# Molecular recognition of a DNA methyltransferase domain by a minibinder

A protein surface that mixes hydrocarbon with polar groups poses a twofold problem. A partner must cover the oily side chains closely enough to displace water, yet avoid stranding charges or backbone groups without hydrogen bonds. The surface here belongs to a bacterial N6 adenine-specific DNA methyltransferase N-terminal domain-containing protein, and the partner is a 79-residue minibinder. Every structure and binding effect described is predicted by computation rather than measured.

Target sequence: MAKEQNGNFEAQLFKAADKLRKNIDAAEYKNVVLGLIFLKYISDSFQELYDQLANKAFSPYDDPEDRDEYTAKNVFFVPQQARWNHLQARAKLPTIGIELDQAMDAIEKENPQLKNVLPKVF

Starting binder: NNKKKKKLSGGDTEEEVFELIDELADEVGEEFGFPDAFVDRLRSHLKRLAREEGLSKSEIERILPREMAKEWIKWRLEQ

The predicted pose of the binder on its target:
Amino acid sequence: MAKEQNGNFEAQLFKAADKLRKNIDAAEYKNVVLGLIFLKYISDSFQELYDQLANKAFSPYDDPEDRDEYTAKNVFFVPQQARWNHLQARAKLPTIGIELDQAMDAIEKENPQLKNVLPKVF
Amino acid sequence: NNKKKKKLSGGDTEEEVFELIDELADEVGEEFGFPDAFVDRLRSHLKRLAREEGLSKSEIERILPREMAKEWIKWRLEQ
């Protein structure tokens, strides 16, 4: 039932997490899945504004790395090491679990308002 | 689509979609240990979205992870 949409980005996320399952226990797997759900959402929200700011036809003077642009729109800034495309490119490395933990830590450091907001699974 | 229950010709009815939403909200609440107050919030949010946007069962399943994360963060920041 859960894999009806082969092109669905969320379904691809859960499929990738399933490949990690064999290396972690069931309770820890659940926490990884939840973390990936939140990481994906935060990173996608960031990327949407990043792409708008990086579009020089409509934003010729904006810096997509300027934190103030994100604060002004109530969007969480995502540092480079925590961006979904960066992590996705590194998904097969043996260090990916550490990198996911570090990505969430980096997001919280850049966005102190998220401290104690995300589920404890991070 | 103004009302899901008026679309009998190959679409899900509103009642069918709401029943799925009840099941999914309870499932994620149990799976991830969410408080009942949040589960209630998520259920209401998904039903409102389904009615306003005319969402099918497949569309609800597709958006659930994103909407769950968004509503959790909003709810926690309101605390």

At the outset, the binder's third helix lies against target Ile37, Phe38 and Tyr41 and reaches the loop containing Asn116 and Val117. Binder Glu31, Phe32 and Phe34, at the end of the first helix and just beyond it, meet the target around Lys30 and Leu34. Each trial mutates the reference, meaning the best design so far, and is compared with it. All mutations are in the binder.

Trial 1. As a result of Glu61→Leu/Ala69→Pro/Leu77→Asn, much predicted affinity is lost. In the reference, Ala69 rests on target Phe38 and Tyr41, Leu77 meets target Gln113, and Glu61 has no regular partner. The variant cannot be placed reliably. Proline, which lacks a backbone NH, may distort the third helix where it crosses the aromatic rings.

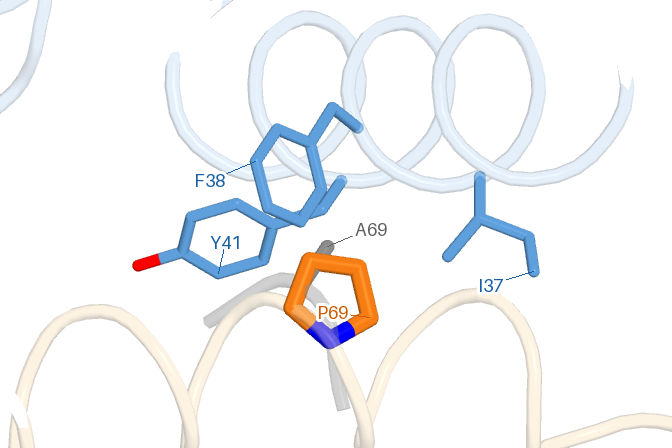
Ala69→Pro beside target Ile37, Phe38 and Tyr41, with the old side chain gray, the new one orange and target residues blue. The close-ups each come from a single predicted structure, whose polar contacts are dashed; the text counts only contacts that most of the models share.

Trial 2. Glu31→Leu/Arg62→Asn/Trp72→Tyr probably improves binding, according to the prediction. The binder shifts, and Leu31 lies against target Arg21 while preserving the backbone hydrogen bond to target Lys30. Asn62 gives up arginine's marginal contact with target Glu10. Tyr72 retains target Phe38 and adds Pro119, whose ring suits an aromatic partner. Tryptophan's hydrogen bond to the target Val117 backbone disappears, but binder Arg76 now supplies one, while binder Ile73 leaves Val117. No mutation can be credited alone, and all three enter the reference.

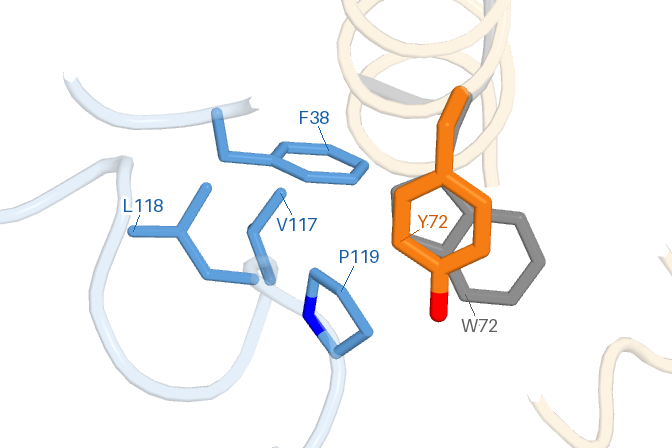
Trp72→Tyr with target Phe38, Val117, Leu118 and Pro119.

Trial 3. If this binder is mutated by Glu27→Leu/Ala69→Met/Lys70→Tyr, it is expected to bind much less strongly. Glu27 only grazes target Arg21, whereas Ala69 and Lys70 both lie against target Tyr41. No dependable complex emerges, perhaps because two bulkier neighbours crowd that ring.

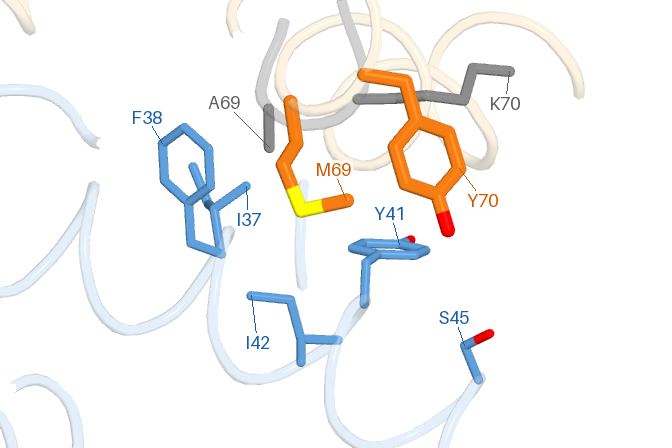
Ala69→Met/Lys70→Tyr near target Ile37, Phe38, Tyr41 and Ile42.

Trial 4. The Phe32→Tyr/Tyr72→Phe/Arg76→Trp variant shows greatly reduced predicted binding, with no well-defined placement. It adds a hydroxyl to the ring covering target Leu34 and removes one from the ring beside target Phe38 and Pro119. Tryptophan is also unlikely to reproduce arginine's hydrogen bonds to the backbone of target Asn116 and Val117.

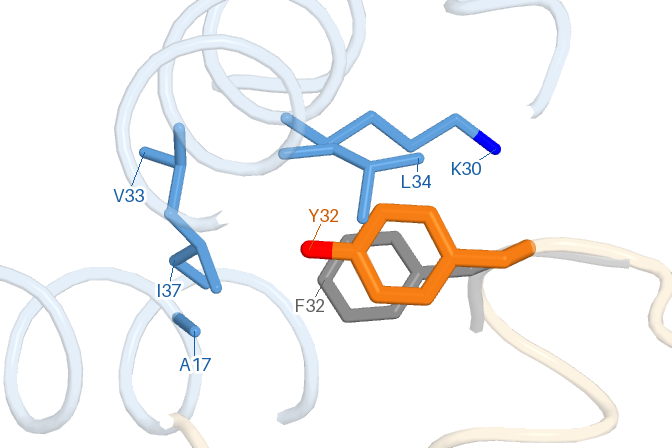
Phe32→Tyr, overlaid on the reference pose, near target Lys30, Leu34 and Ile37.

Trial 5. For Phe32→Leu/Phe34→Leu/Lys70→Arg, the prediction is a large loss of affinity. In the reference, Phe32 covers target Leu34, Phe34 brushes it, and Lys70 rests on target Tyr41. The variant's position is uncertain. Although charge and hydrophobic character are conserved, two smaller side chains may cover this patch less well than the rings.

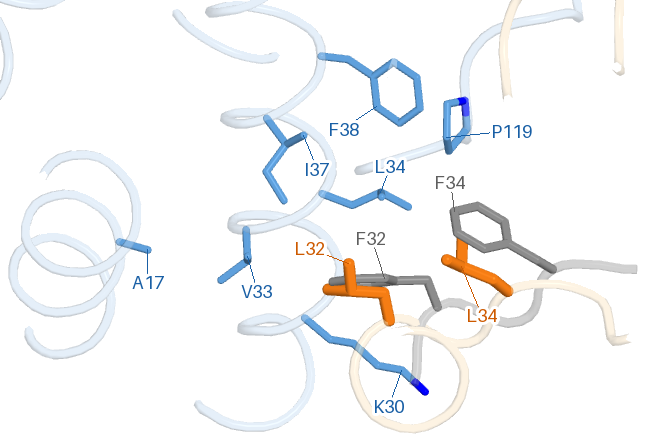
Phe32→Leu/Phe34→Leu near target Lys30, Leu34, Ile37 and Phe38.

Trial 6. As a result of Pro65→Ile/Lys70→Leu/Leu77→Val, computed affinity falls sharply. The original residues meet target Ile37, Tyr41 and the Gln113–Val117 region, respectively, and no credible arrangement replaces these contacts. All the new side chains are hydrophobic, which suggests that hydrocarbon alone is insufficient without the appropriate shape.

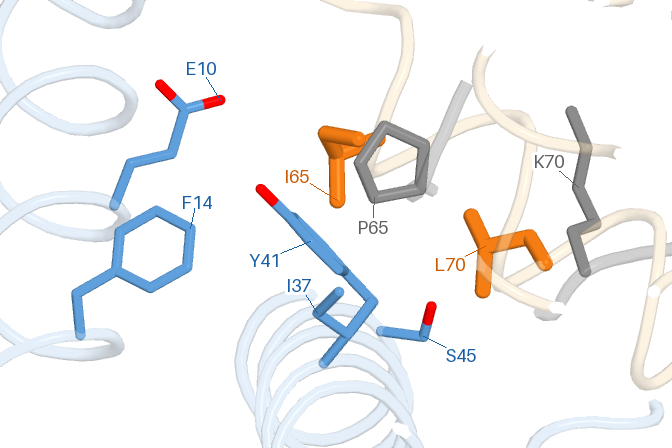
Pro65→Ile/Lys70→Leu near target Phe14, Ile37 and Tyr41.

Trial 7. Glu27→Gln/Phe32→Leu/Lys70→Arg is predicted to impair binding severely. Gln27 loses the faint contact with target Arg21, Leu32 meets target Lys30 instead of Leu34, and Arg70 stays on target Tyr41. Uncovering Leu34 is a plausible cost, consistent with trial 5, but both variants also carry Arg70, so the two causes cannot be separated.

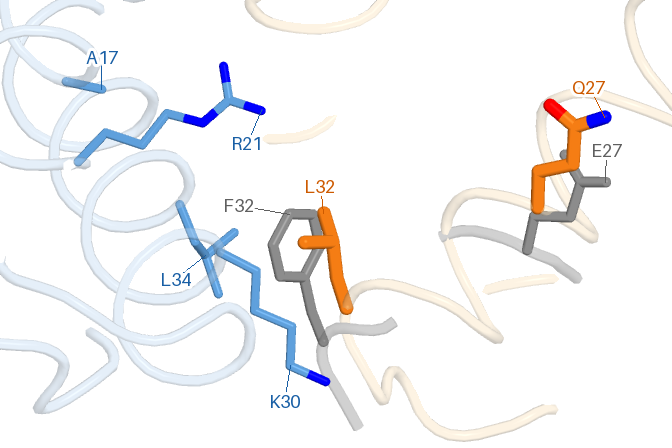
Phe32→Leu/Glu27→Gln with target Ala17, Arg21, Lys30 and Leu34.

Trial 8. If the reference receives Glu27→Asp/Pro65→Glu/Lys70→Phe, it is expected to bind far more weakly, and its placement becomes unclear. Glu65 brings a carboxylate to the position touching target Ile37, where shedding water would be costly. Phe70 substitutes a rigid ring for the flexible chain on target Tyr41, while Asp27 shortens an already marginal reach toward target Arg21.

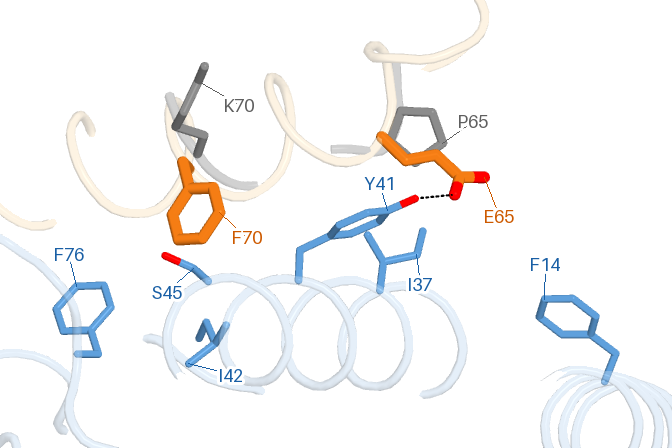
Pro65→Glu/Lys70→Phe near target Phe14, Ile37, Tyr41 and Phe76.

Trial 9. The Ala69→Glu/Arg76→Asn/Leu77→Met variant shows much poorer computed binding and no trustworthy pose. A charge replaces the methyl group against target Phe38 and Tyr41, and asparagine may be too short to reach the target backbone as Arg76 does. Methionine seems a milder change for the leucine beside target Gln113 and Val117.

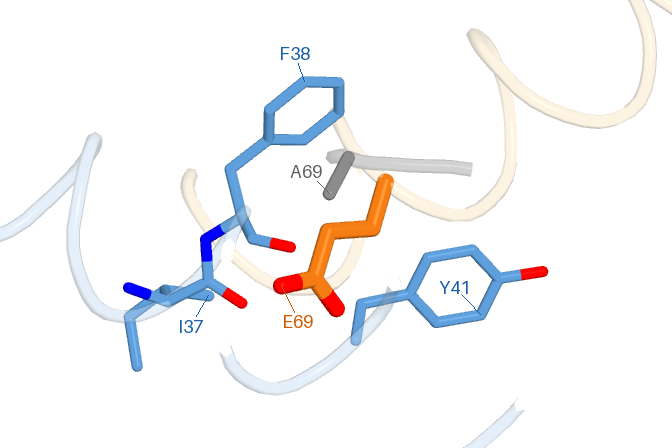
Ala69→Glu beside target Ile37, Phe38 and Tyr41.

Trial 10. For Leu64→Met/Pro65→Tyr/Glu78→Gln, the prediction is a gain in affinity. Where proline met only target Ile37, Tyr65 also spreads across Phe9, Glu10, Leu13 and Phe14. Met64 relinquishes leucine's contact with target Phe14, and position 78 remains without a steady partner. As the binder shifts, its Leu31, Phe32 and Arg66 pick up target Lys30, Ile37 and Phe9, respectively. A broad ring covering a largely hydrophobic patch is the likeliest explanation, though it is not tested alone. This variant becomes the reference.

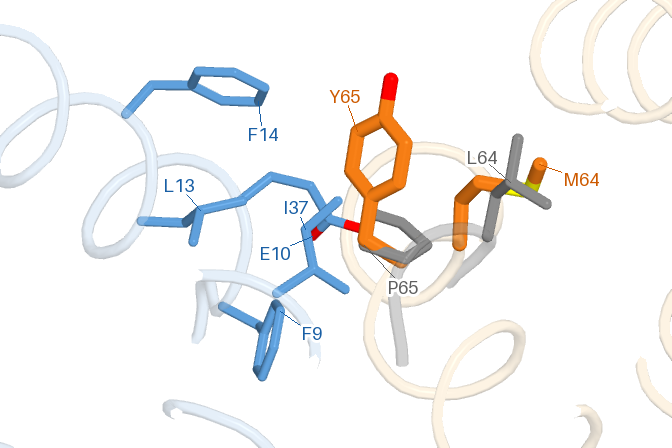
Pro65→Tyr/Leu64→Met with target Phe9, Glu10, Leu13, Phe14 and Ile37.

Trial 11. As a result of Leu31→Met/Leu49→Lys/Tyr65→Leu, predicted affinity is lost. Leu65 keeps target Phe9, Phe14 and Ile37 but lacks tyrosine's contacts with Glu10 and Leu13. Met31 only skims target Lys30, on which leucine rested, and position 49 stays off the interface. The reduced coverage apparently outweighs a new contact between binder Leu77 and target Gln113.

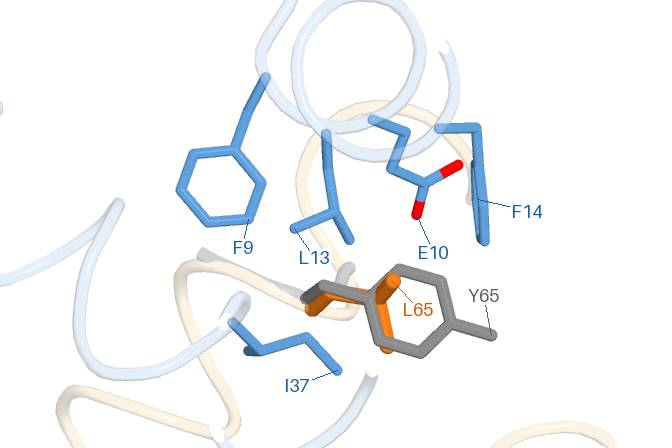
Tyr65→Leu with target Phe9, Glu10, Leu13, Phe14 and Ile37.

Trial 12. His45→Lys/Leu49→Lys/Tyr65→Leu probably impairs binding greatly, as modelled. Leu65 again misses target Leu13, although it retains Glu10 this time. Positions 45 and 49, in the second helix, have no regular target contact before or after. The contacts do not explain why this loss is larger than in trial 11; an effect on the binder's own fold is possible.

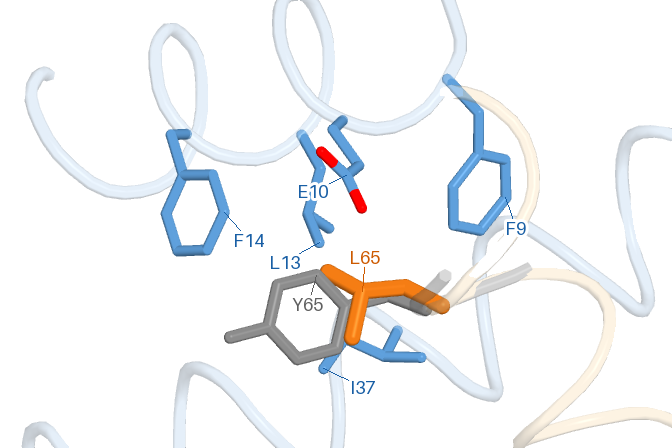
Tyr65→Leu among target Phe9, Glu10, Leu13, Phe14 and Ile37.

Trial 13. If this binder is mutated by Tyr72→Asn/Ile73→Arg/Leu77→Ala, it is predicted to bind much less strongly. Ile73 sits among target Phe38, Tyr41, Ile42, Phe76 and Leu118, a poor environment for a charge. Asn72 removes the ring against target Phe38 and Pro119, and Ala77 trims a peripheral contact. Together these changes may explain why no convincing complex forms.

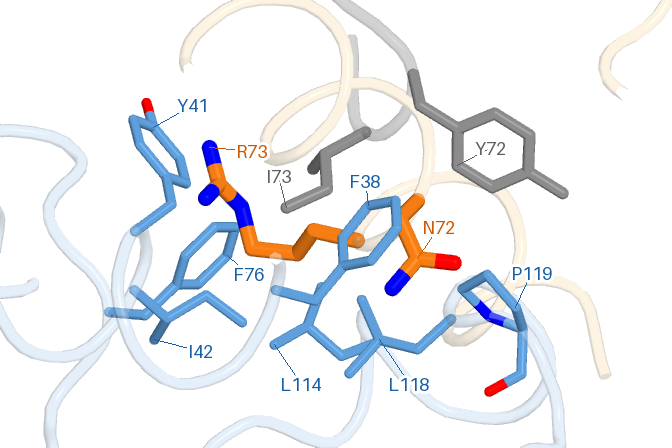
Ile73→Arg/Tyr72→Asn, overlaid on the reference pose, near target Phe38, Tyr41, Ile42, Leu118 and Pro119.

Trial 14. The Phe32→Ile/Tyr65→Phe/Ala69→Val variant shows far weaker modelled binding, with its orientation unresolved. Position 32 loses the ring against target Lys30, Leu34 and Ile37, and position 65 keeps its ring but loses the hydroxyl. Even valine may be too bulky for the space Ala69 occupies against target Phe38 and Tyr41.

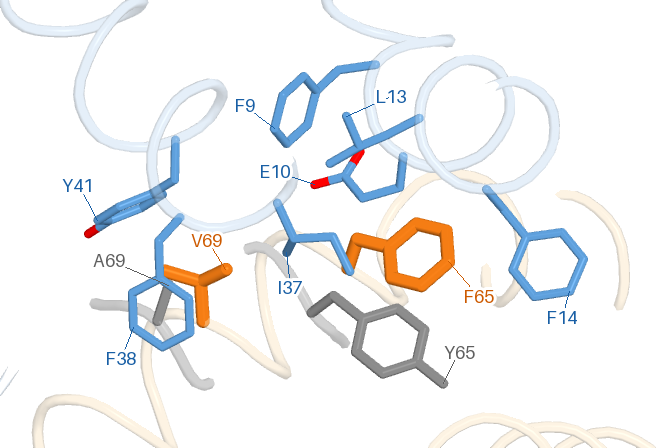
Tyr65→Phe/Ala69→Val near target Phe9, Phe14, Ile37, Phe38 and Tyr41.

Trial 15. For Arg66→Pro/Arg76→Ile/Leu77→Met, the prediction is a steep loss, and the binder finds no reliable position. Proline removes the long side chain lying on target Phe9 and Tyr41 and may strain the helix. Ile76 has no side-chain donor for the backbone of target Asn116 and Val117. Leu77 touches the target only lightly, so its replacement is a less likely cause.

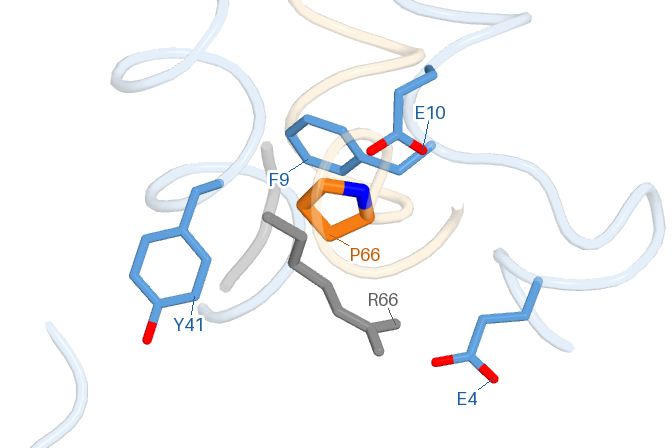
Arg66→Pro, overlaid on the reference pose, near target Phe9, Glu10 and Tyr41.

Trial 16. As a result of Phe32→Ile/Asn62→Ile/Tyr65→Phe, expected affinity drops markedly, and the geometry is again uncertain. Asn62 only brushes the target from Gly7 to Glu10. The other two mutations recur from trial 14, now with Ala69 intact, which casts suspicion on losing the ring beside target Leu34, the hydroxyl at position 65, or both.

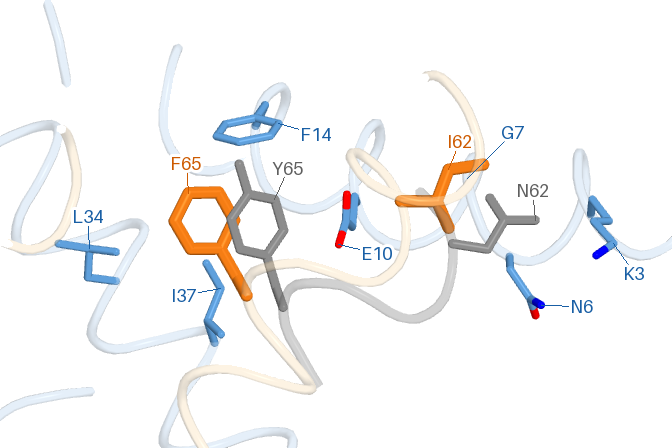
Tyr65→Phe/Asn62→Ile near target Gly7, Glu10, Phe14 and Ile37.

Trial 17. Phe32→Leu/Phe34→Tyr/Ile73→His is computed to impair binding heavily, leaving no secure placement. Leu32 again removes the ring from target Leu34, which binder Phe34 scarcely reaches. His73 brings a flat, polar side chain into the hydrophobic cluster around target Phe38, Ile42 and Leu118, where branched isoleucine presumably fits better.

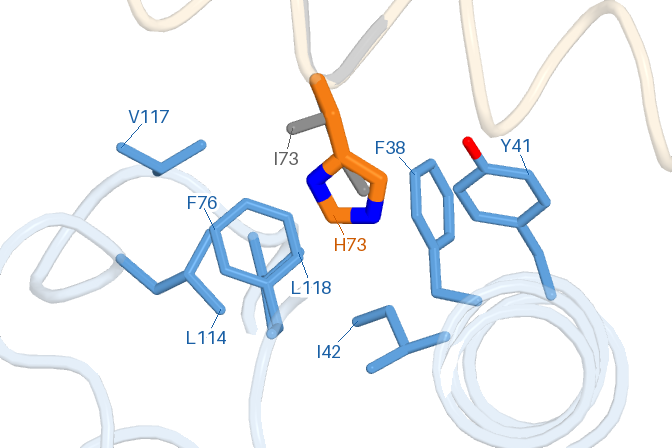
Ile73→His, overlaid on the reference pose, near target Phe38, Tyr41, Ile42, Phe76 and Leu118.

Trial 18. If the reference receives Leu31→Thr/Ala69→Glu/Tyr72→Phe, it is expected to bind much more weakly, with no clear pose. Threonine offers less hydrocarbon to target Lys30, and Phe72 drops the hydroxyl from the ring beside target Pro119. As in trial 9, a carboxylate against target Phe38 and Tyr41 is a likely liability.

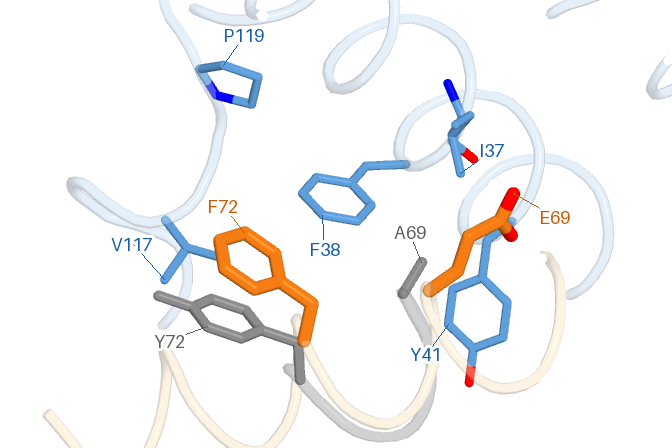
Ala69→Glu/Tyr72→Phe near target Ile37, Phe38, Tyr41, Val117 and Pro119.

The best design is that of trial 10, which carries Glu31→Leu/Arg62→Asn/Leu64→Met/Pro65→Tyr/Trp72→Tyr/Glu78→Gln. It is predicted to bind far better than the starting design, through a confidently modelled interface.

Final binder: NNKKKKKLSGGDTEEEVFELIDELADEVGELFGFPDAFVDRLRSHLKRLAREEGLSKSEIENIMYREMAKEYIKWRLQQ

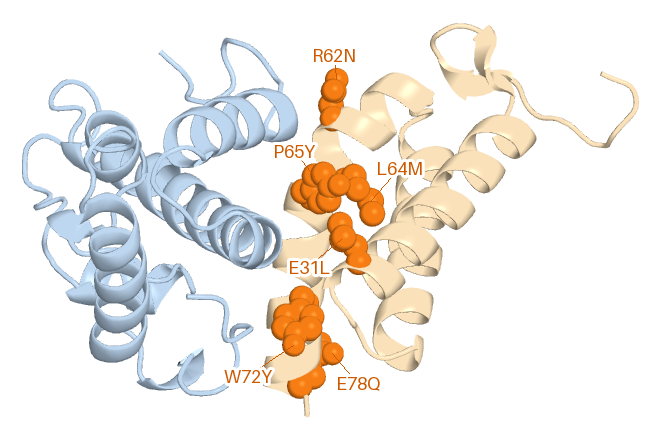
The whole final complex, with the target pale blue, the binder pale orange and the side chains that differ from the start as orange spheres.

For this target, the predictions favor an unbroken helix presenting nonpolar side chains of well-matched size. Binder position 65 suits a tyrosine spanning target Phe9, Glu10, Leu13, Phe14 and Ile37, with Met68 also on Ile37. Position 69 suits a small alanine against target Phe38 and Tyr41, position 72 a tyrosine on Phe38 and Pro119, and position 73 an isoleucine in the cluster bordered by Ile42, Phe76 and Leu118. Around these, the long chains of binder Arg66 and Lys70 flank target Tyr41, and Arg76 hydrogen-bonds to the backbone of target Asn116 and Val117. On the first helix, Leu31 and Phe32 are favored for covering the patch formed by target Lys30, Leu34 and Ile37.

The predictions disfavor proline at binder position 66 or 69, bulk or charge at 69, polar groups at 73, smaller side chains at 32 or 65, and replacement of Lys70 or Arg76. Because every trial combines mutations, these preferences are inferences from groups of changes rather than effects established for single residues.